Side-chain swaps in a nanobody against a bacterial DUF5678 protein

The target was a bacterial DUF5678 domain-containing protein.

Target sequence: MEKVSLEQAKRQYAGQWLAFLVTEETPTGELLGHLIAHNRDRKELHRELRKRKVTKAYVTFAGPVVKPGYVVIL

Starting nanobody, numbered sequentially along the chain: EVQLVESGGGLVQPGGSLTLSCAASGFVSSFFSRAWYRQAPGKKRELVAGIDGRGNAEYMDSVKGRFTISRDNAKNSVYLQMNSLRAEDTAVYYCATRVFEDYNLYEVWGQGTLVTVSS

Structure prediction before any mutation:
């Protein structure tokens, strides 16, 4: 299992919703962790998280007009 | 609700020192990093120093060796020791941290403390 930065994941999957497991924050404020899932459709992302029994994930949109993300607890 | 209050700013001569303090009201998890940013007139806000939950620190190049960030999780506080101050260090300094509240993950910022380095 590899750890990536959230910003790297957002660049890789621009235009998609991401579910990200945050495992640490660097001194410069970068969130590091694991990309659990991604999907262009937010509802499909949530469906996948429930199917995989993900208990907690940070959900955010990878796009140029970025709203604050939110934590989902399932 | 978490609020951050900076203190310790003021007028100091070049070569002088100041210690900035930032206290949090409310719960701030020790998991999240603490940071000091600064903003000089007409410039974008820039990261000065950050410290993670394990105590590892990083600094912008121009302050490395002169500034030291530290944190005291028991007091919900973060500090910036500024030595060998220069005129270009003049700015409003802000502390910041990430918080988790009401299922939201976001940054909280203080109102800022002014540091003026002038002869």
């Amino acid at each position: 299992m590899e750890k990536v930065s959230l910003e790297q994941a957002k660049r890789q999957y621009a235009g998609q919703w991401l579910a990200f497991l945050v495992t640490e924050e660097t001194p410069t404020g970068e969130l590091l962790g694991h990309l659990i899932a991604h999907n262009r459709d937010r509802k499909e992302l949530h469906r996948e998280l429930r199917k995989r029994k993900v208990t907690k994930a940070y959900v955010t949109f990878a796009g140029p007009v970025v709203k604050p993300g939110y934590v989902v607890i399932l | 609700e978490v609020q951050l209050v900076e203190s310790g700013g003021g007028l100091v001569q070049p070569g002088g020192s100041l210690t900035l303090s930032c206290a949090a009201s409310g719960f701030v998890s020790s998991f999240f990093s603490r940071a000091w940013y600064r903003q000089a007139p007409g410039k974008k806000r820039e990261l000065v120093a950050g410290i993670d939950g394990r105590g590892n620190a990083e600094y912008m190049d121009s302050v490395k060796g002169r500034f030291t960030i530290s944190r005291d999780n028991a007091k919900n506080s973060v500090y910036l020791q500024m030595n060998s101050l220069r005129a270009e260090d003049t700015a409003v300094y802000y502390c910041a941290t990430r918080v988790f509240e009401d299922y939201n993950l976001y940054e909280v910022w203080g109102q800022g403390t002014l540091v003026t380095v002038s002869s």

Every structure and outcome here reflects how a prediction model saw the interface, and none was measured in a laboratory.

The first design swapped F to A at position 31, in the nanobody's CDR1. Predicted binding was greatly reduced relative to the starting sequence, which served as the reference. F31 had rested against target V22, T23 and E24, and with only a methyl group left, the nanobody could not be placed reliably. In this background, the ring seemed to help settle the complex.

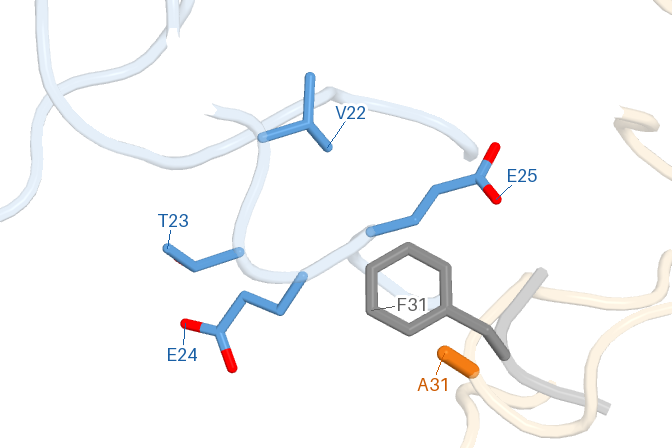
F to A at position 31, with the old side chain in gray, the new one in orange and target V22, T23, E24 and E25 in blue. Throughout, dashed lines are the polar contacts of just the one model drawn; a bond that most other predictions lack is treated as absent in the text.

Swapping E to D at position 58, in CDR2, was predicted to be tolerated. The shorter acid lay against target P27 and T28 just as the longer one had, so the extra methylene appeared unnecessary. With nothing gained, the reference stayed the same.

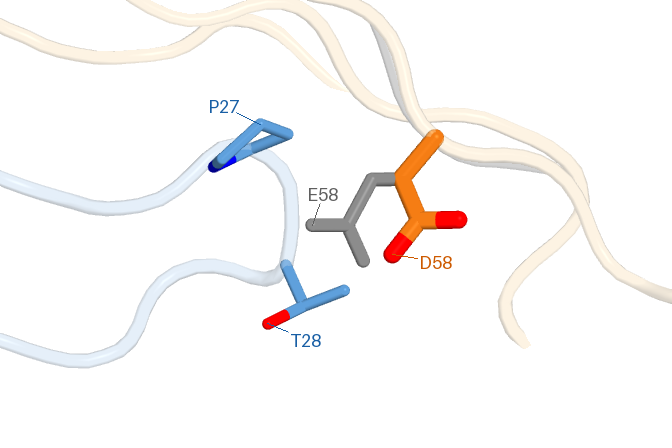
E to D at position 58, beside target P27 and T28.

The next design combined two CDR1 swaps, F to A at position 31 and S to A at position 33. It was expected to be a weaker binder and was set aside. A31 traded the ring's packing for a backbone-to-backbone hydrogen bond with target E25. A33 kept its own backbone bond and packing with E25 but lacked the hydroxyl that had bonded to the target backbone at E25 and T26. Elsewhere, nanobody D52 reached target T26, and nanobody R54 formed a salt bridge with target E24 while nearing the like charge of target K3. These adjustments may explain why the pair cost less than A31 alone.

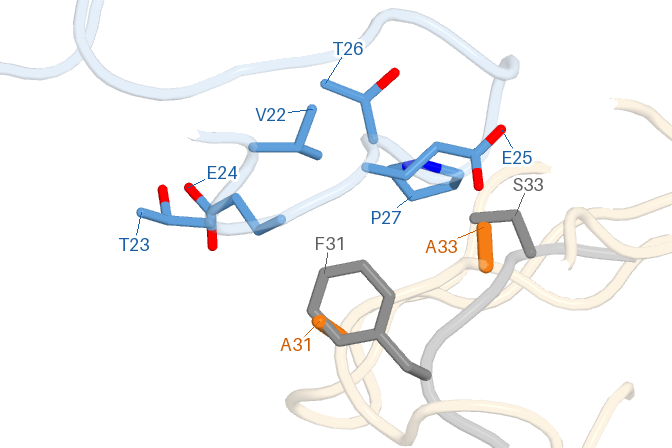
F to A at position 31 and S to A at position 33, along target V22 through P27.

In CDR3, R to Y at position 98 was paired with F to Y at position 100. The pair was predicted to be severely damaging, and no dependable arrangement of the complex emerged. R98 had made a salt bridge with target E25, bonded to the backbone of target G29 and leaned on target L31, while F100 had contacted target V71. Tyrosine cannot supply arginine's positive charge, a plausible cause, although the two swaps were not separated.

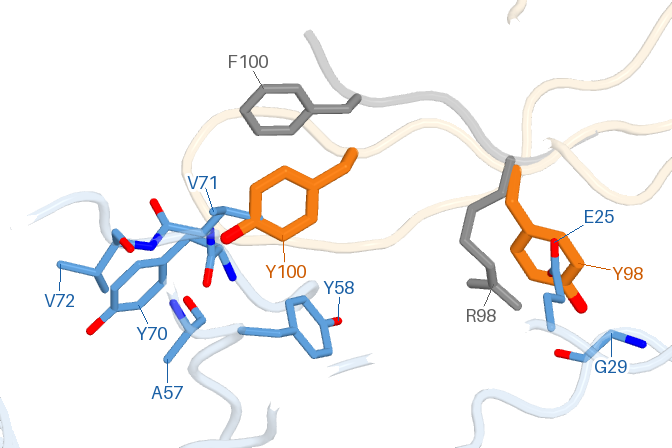
R to Y at position 98 and F to Y at position 100, overlaid on the reference pose near target E25, G29, Y58 and V71.

A swap of D to W at position 52, in CDR2, was expected to reduce affinity sharply. D52 had sat against target P27, whereas the tryptophan design had no well-defined binding position. Aromatic rings often stack well on proline, but this site may have lacked room for one.

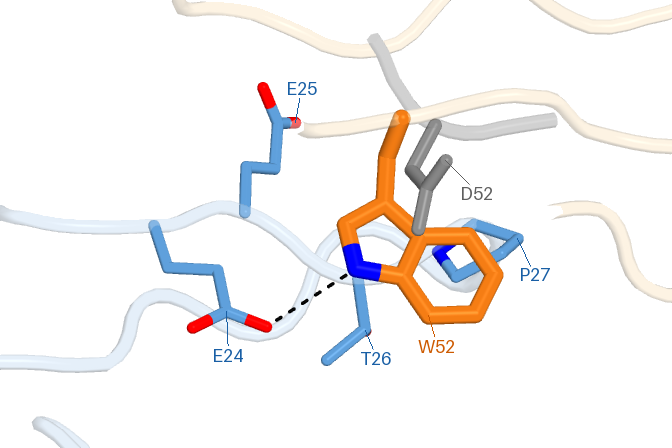
D to W at position 52, with target E24, E25, T26 and P27.

Another design swapped E to V at position 58 in CDR2 and Y to W at position 103 in CDR3. Predicted binding was essentially unchanged, and neither swap was kept. V58 still met target P27, though no longer T28. W103 preserved the tyrosine's contact with target I73 and its backbone bond to target V71. The charge at 58 thus looked dispensable, and either aromatic ring seemed to serve at 103 in this pose.

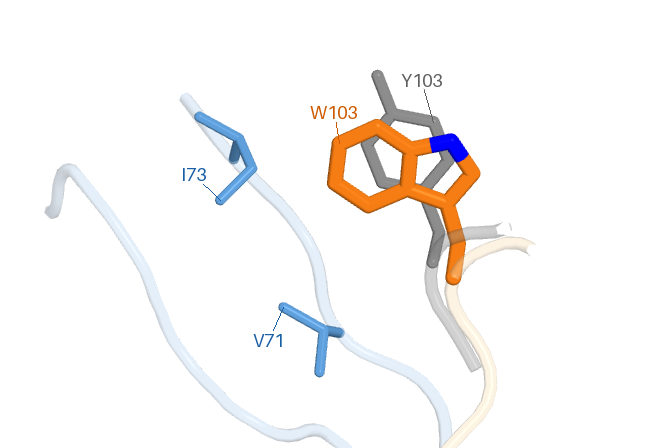
Y to W at position 103, next to target V71 and I73.

Swapping G to W at position 50, in CDR2, was expected to hurt binding badly. G50 had only grazed target P27, yet with tryptophan there the placement of the nanobody became uncertain. Glycine has no side chain, and its value here may have been the space it left open.

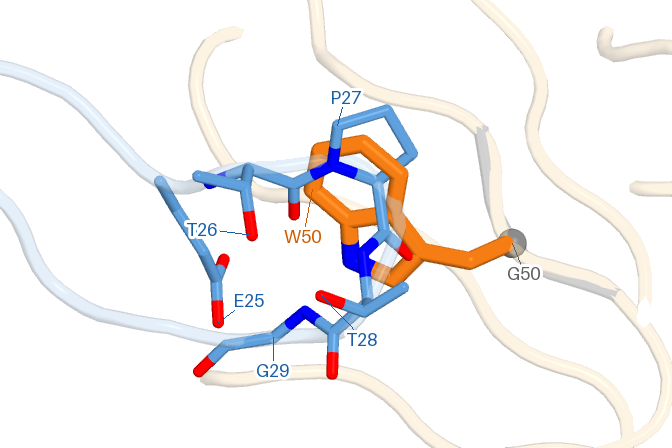
G to W at position 50, overlaid on the reference pose beside target E25 through G29.

With F to K at position 32, in CDR1, predicted binding was strongly reduced. F32 had made only glancing contact with target E25, and although lysine might in principle have paired with that acid, no convincing complex formed. The contacts did not explain so large a loss; the ring may have supported the shape of its own loop.

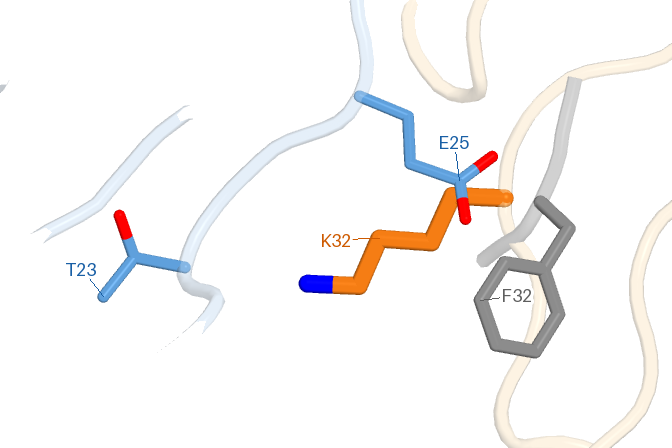
F to K at position 32, near target T23 and E25.

Two CDR3 swaps came next, F to Q at position 100 and D to G at position 102. Together they were expected to enhance affinity greatly, and this design became the reference. The nanobody shifted on the target. Where F100 had pressed on target V71, Q100 only brushed target K56, A57 and Y58. D102 had lacked a steady partner, and G102 lay lightly against target T55, K56 and A57.

The firmer new contacts came from unchanged residues. Nanobody Y103 left target V71 and I73 for H46 and L49 on a target helix, and nanobody F32 settled against target E25. Removing a bulky ring, dropping a charge or adding glycine's flexibility could each have let the loop reseat, so neither swap could be credited alone.

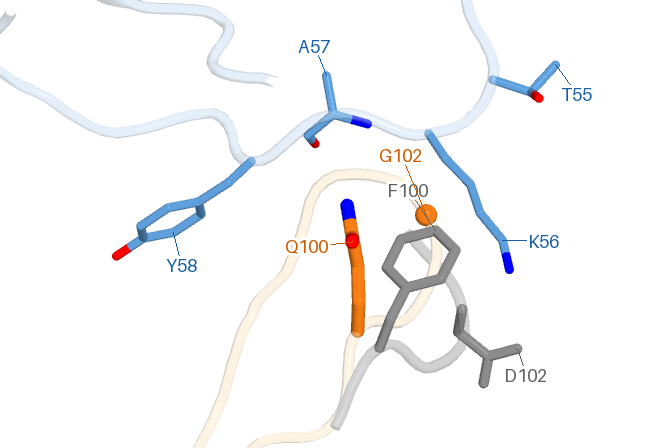
F to Q at position 100 and D to G at position 102, with the earlier nanobody overlaid on the new pose near target T55 through Y58.

On this reference, F to A at position 31 was tried again. It was predicted to be advantageous and was carried forward into a new reference. The ring's contacts with target V22, T23 and E24 gave way to a backbone-to-backbone hydrogen bond with target E25, and nanobody S33 exchanged a bond to the backbone of E25 for one to its side chain. With CDR3 seated differently, CDR1 perhaps no longer needed the ring and benefited from closer backbone pairing. The same swap had opposite effects in two backgrounds.

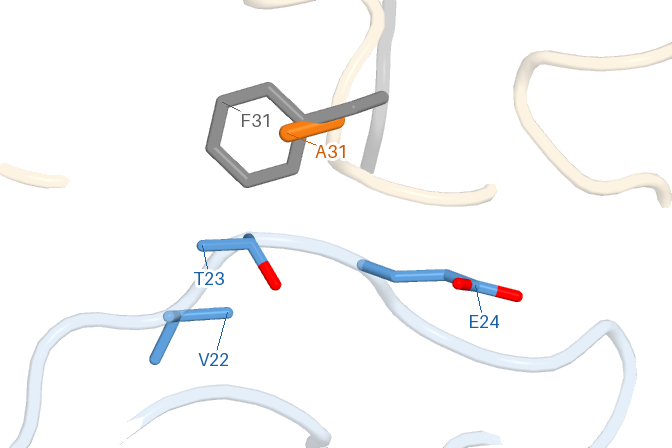
F to A at position 31, beside target V22, T23 and E24.

The following design swapped F to I at position 32 in CDR1 and D to Y at position 52 in CDR2. It was expected to be a much weaker binder. Both new residues touched more of the target, I32 adding T23 and E24 and Y52 adding E25, and nanobody Q100 reached target V22 and K56. However, the backbones of nanobody A31 and S33 lost their bonds to target E25, and S33 also let go of target T26. Broader packing apparently could not make up for those hydrogen bonds.

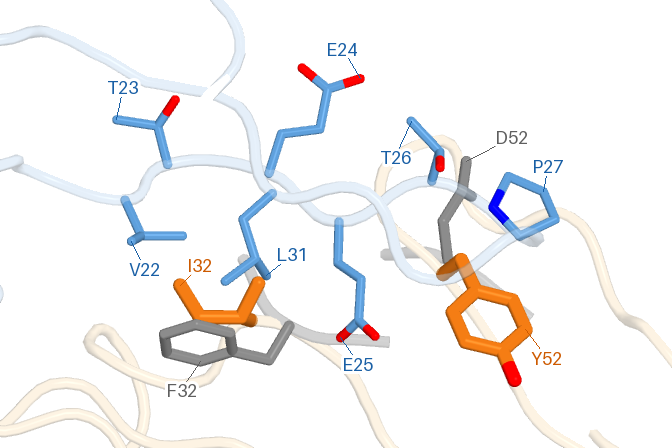
F to I at position 32 and D to Y at position 52, with target V22 through P27 and L31.

When F to I at position 32 was combined instead with S to N at position 33, predicted binding was again far lower. I32 kept the contact with target E25 but not with V22, while N33 reproduced the serine's interactions. Nanobody Q100 gained contacts with target V22, K56 and Y58, but CDR2 withdrew, its E58 leaving target P27 and T28 and its R54 moving from target K3. The nanobody may have tilted unfavorably, though the responsible swap was unclear.

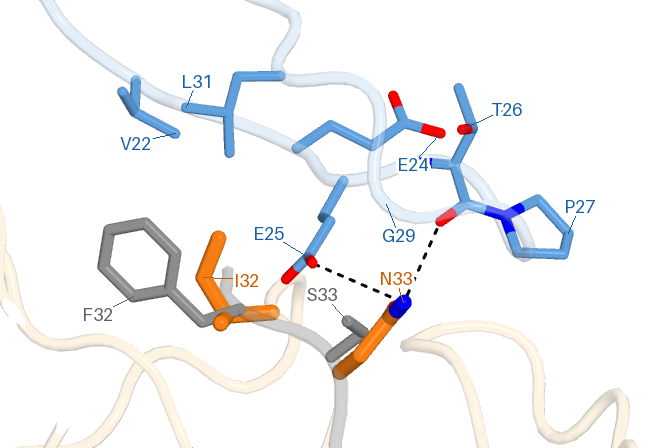
F to I at position 32 and S to N at position 33, among target residues including V22, E25, T26 and P27.

Swapping E to H at position 58 in CDR2 along with R to F at position 98 in CDR3 was predicted to be highly damaging. The complex had no trustworthy geometry. In the reference, E58 had lain on target P27 and T28, and R98 had engaged target E25, G29 and L31. Since position 58 had accepted other residues earlier, loss of the arginine's salt bridge and hydrogen bond was the likelier cause.

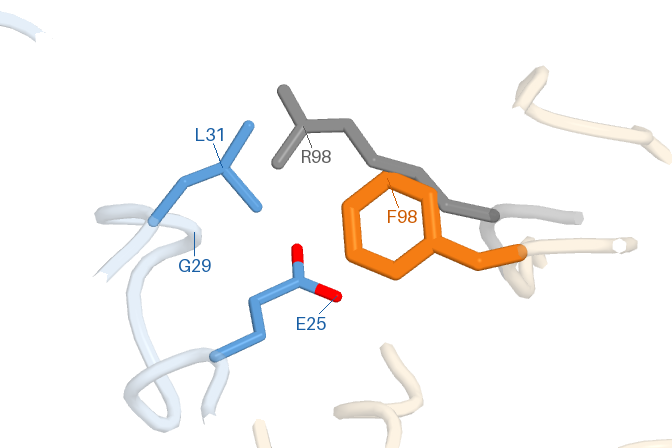
R to F at position 98, overlaid on the reference pose with target E25, G29 and L31.

On its own, S to A at position 33 in CDR1 left predicted binding about unchanged, and the reference was retained. The hydroxyl's bonds to target E25 and T26 disappeared, but A33 kept the backbone bond and the packing with E25. The main chain seemed to matter more here than the hydroxyl.

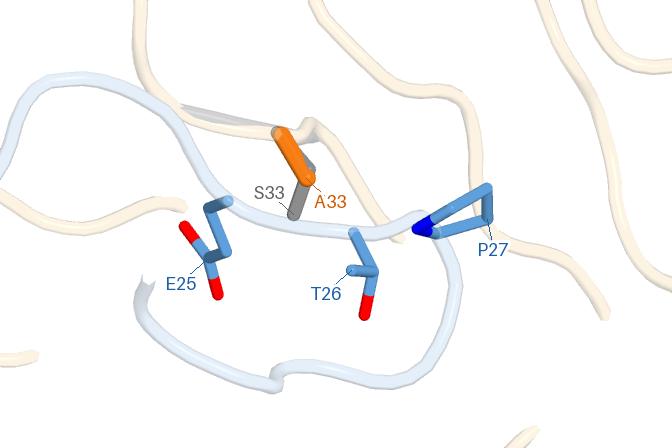
S to A at position 33, beside target E25, T26 and P27.

A swap of G to L at position 50, in CDR2, was expected to reduce affinity substantially. Like glycine, leucine only skimmed target P27. The differences appeared in CDR1, where A31 gained contact with target T23 but S33 lost its packing on target E25 and its side-chain bonds to E25 and T26. Because those bonds had proved dispensable, their loss probably signaled a wider displacement caused by the added bulk.

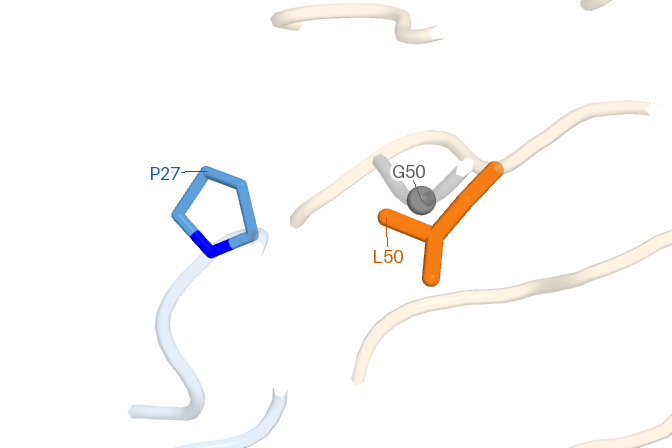
G to L at position 50, next to target P27.

A further design swapped G to Y at position 50 in CDR2 and R to Y at position 98 in CDR3. This was expected to hurt binding severely, and the nanobody found no reliable seat. It put a ring where glycine had left space near target P27 and removed the arginine that had held target E25, G29 and L31. Either change might have been enough.

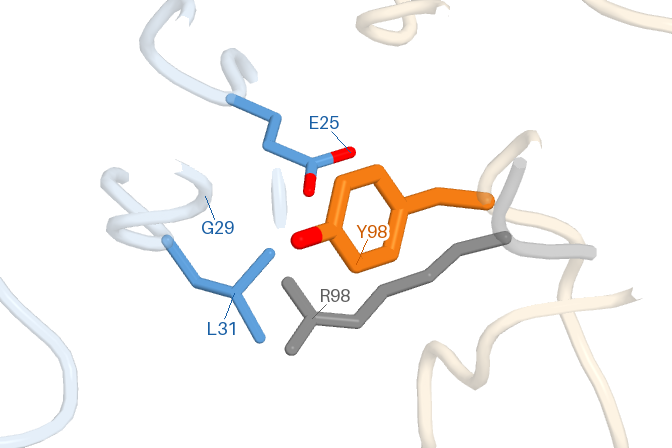
R to Y at position 98, overlaid on the reference pose with target E25, G29 and L31.

The best design overall carried F to A at position 31, F to Q at position 100 and D to G at position 102. Its interface was modeled with confidence, and it was expected to be a much stronger binder than the starting nanobody.

Its sequence: EVQLVESGGGLVQPGGSLTLSCAASGFVSSAFSRAWYRQAPGKKRELVAGIDGRGNAEYMDSVKGRFTISRDNAKNSVYLQMNSLRAEDTAVYYCATRVQEGYNLYEVWGQGTLVTVSS

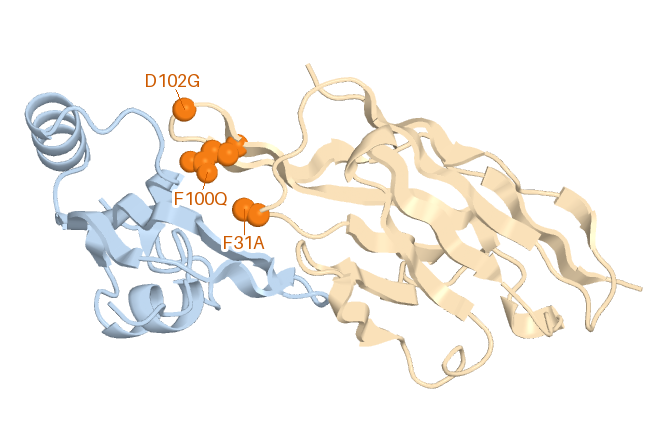
The whole final complex, with the target in pale blue, the nanobody in pale orange and the side chains that differ from the start as orange spheres.

Taken together, the predictions favored a binder that held two regions of this target. The first centered on target E25 and the loop after it. Nanobody A31 and S33 bonded to E25 through their backbones, F32 packed against target V22 and E25, and R98 supplied the complementary charge while also reaching target G29 and L31. Nanobody D52, E58 and framework L47 covered target T26 through T28. In the second region, nanobody G102 paired its backbone with target A57, and L105 lay against target L31 and Y58. Nanobody Y103 nestled among target H46, L49, V54, T55 and V59, bonding to the backbones of V54 and V59.

The preferred side chains were therefore aromatic at 32 and 103, arginine at 98, and glutamine at 100 together with glycine at 102. Alanine was favored at 31 only once that CDR3 pair was present. Serine or alanine sufficed at 33 in the best design, and position 58 accepted aspartate or valine in the starting pose. The predictions argued against bulk at 50 or 52, against replacing F32 and, on the evidence of paired swaps only, against an aromatic ring in place of R98. They also disfavored extra packing that came at the cost of the backbone bonds to target E25.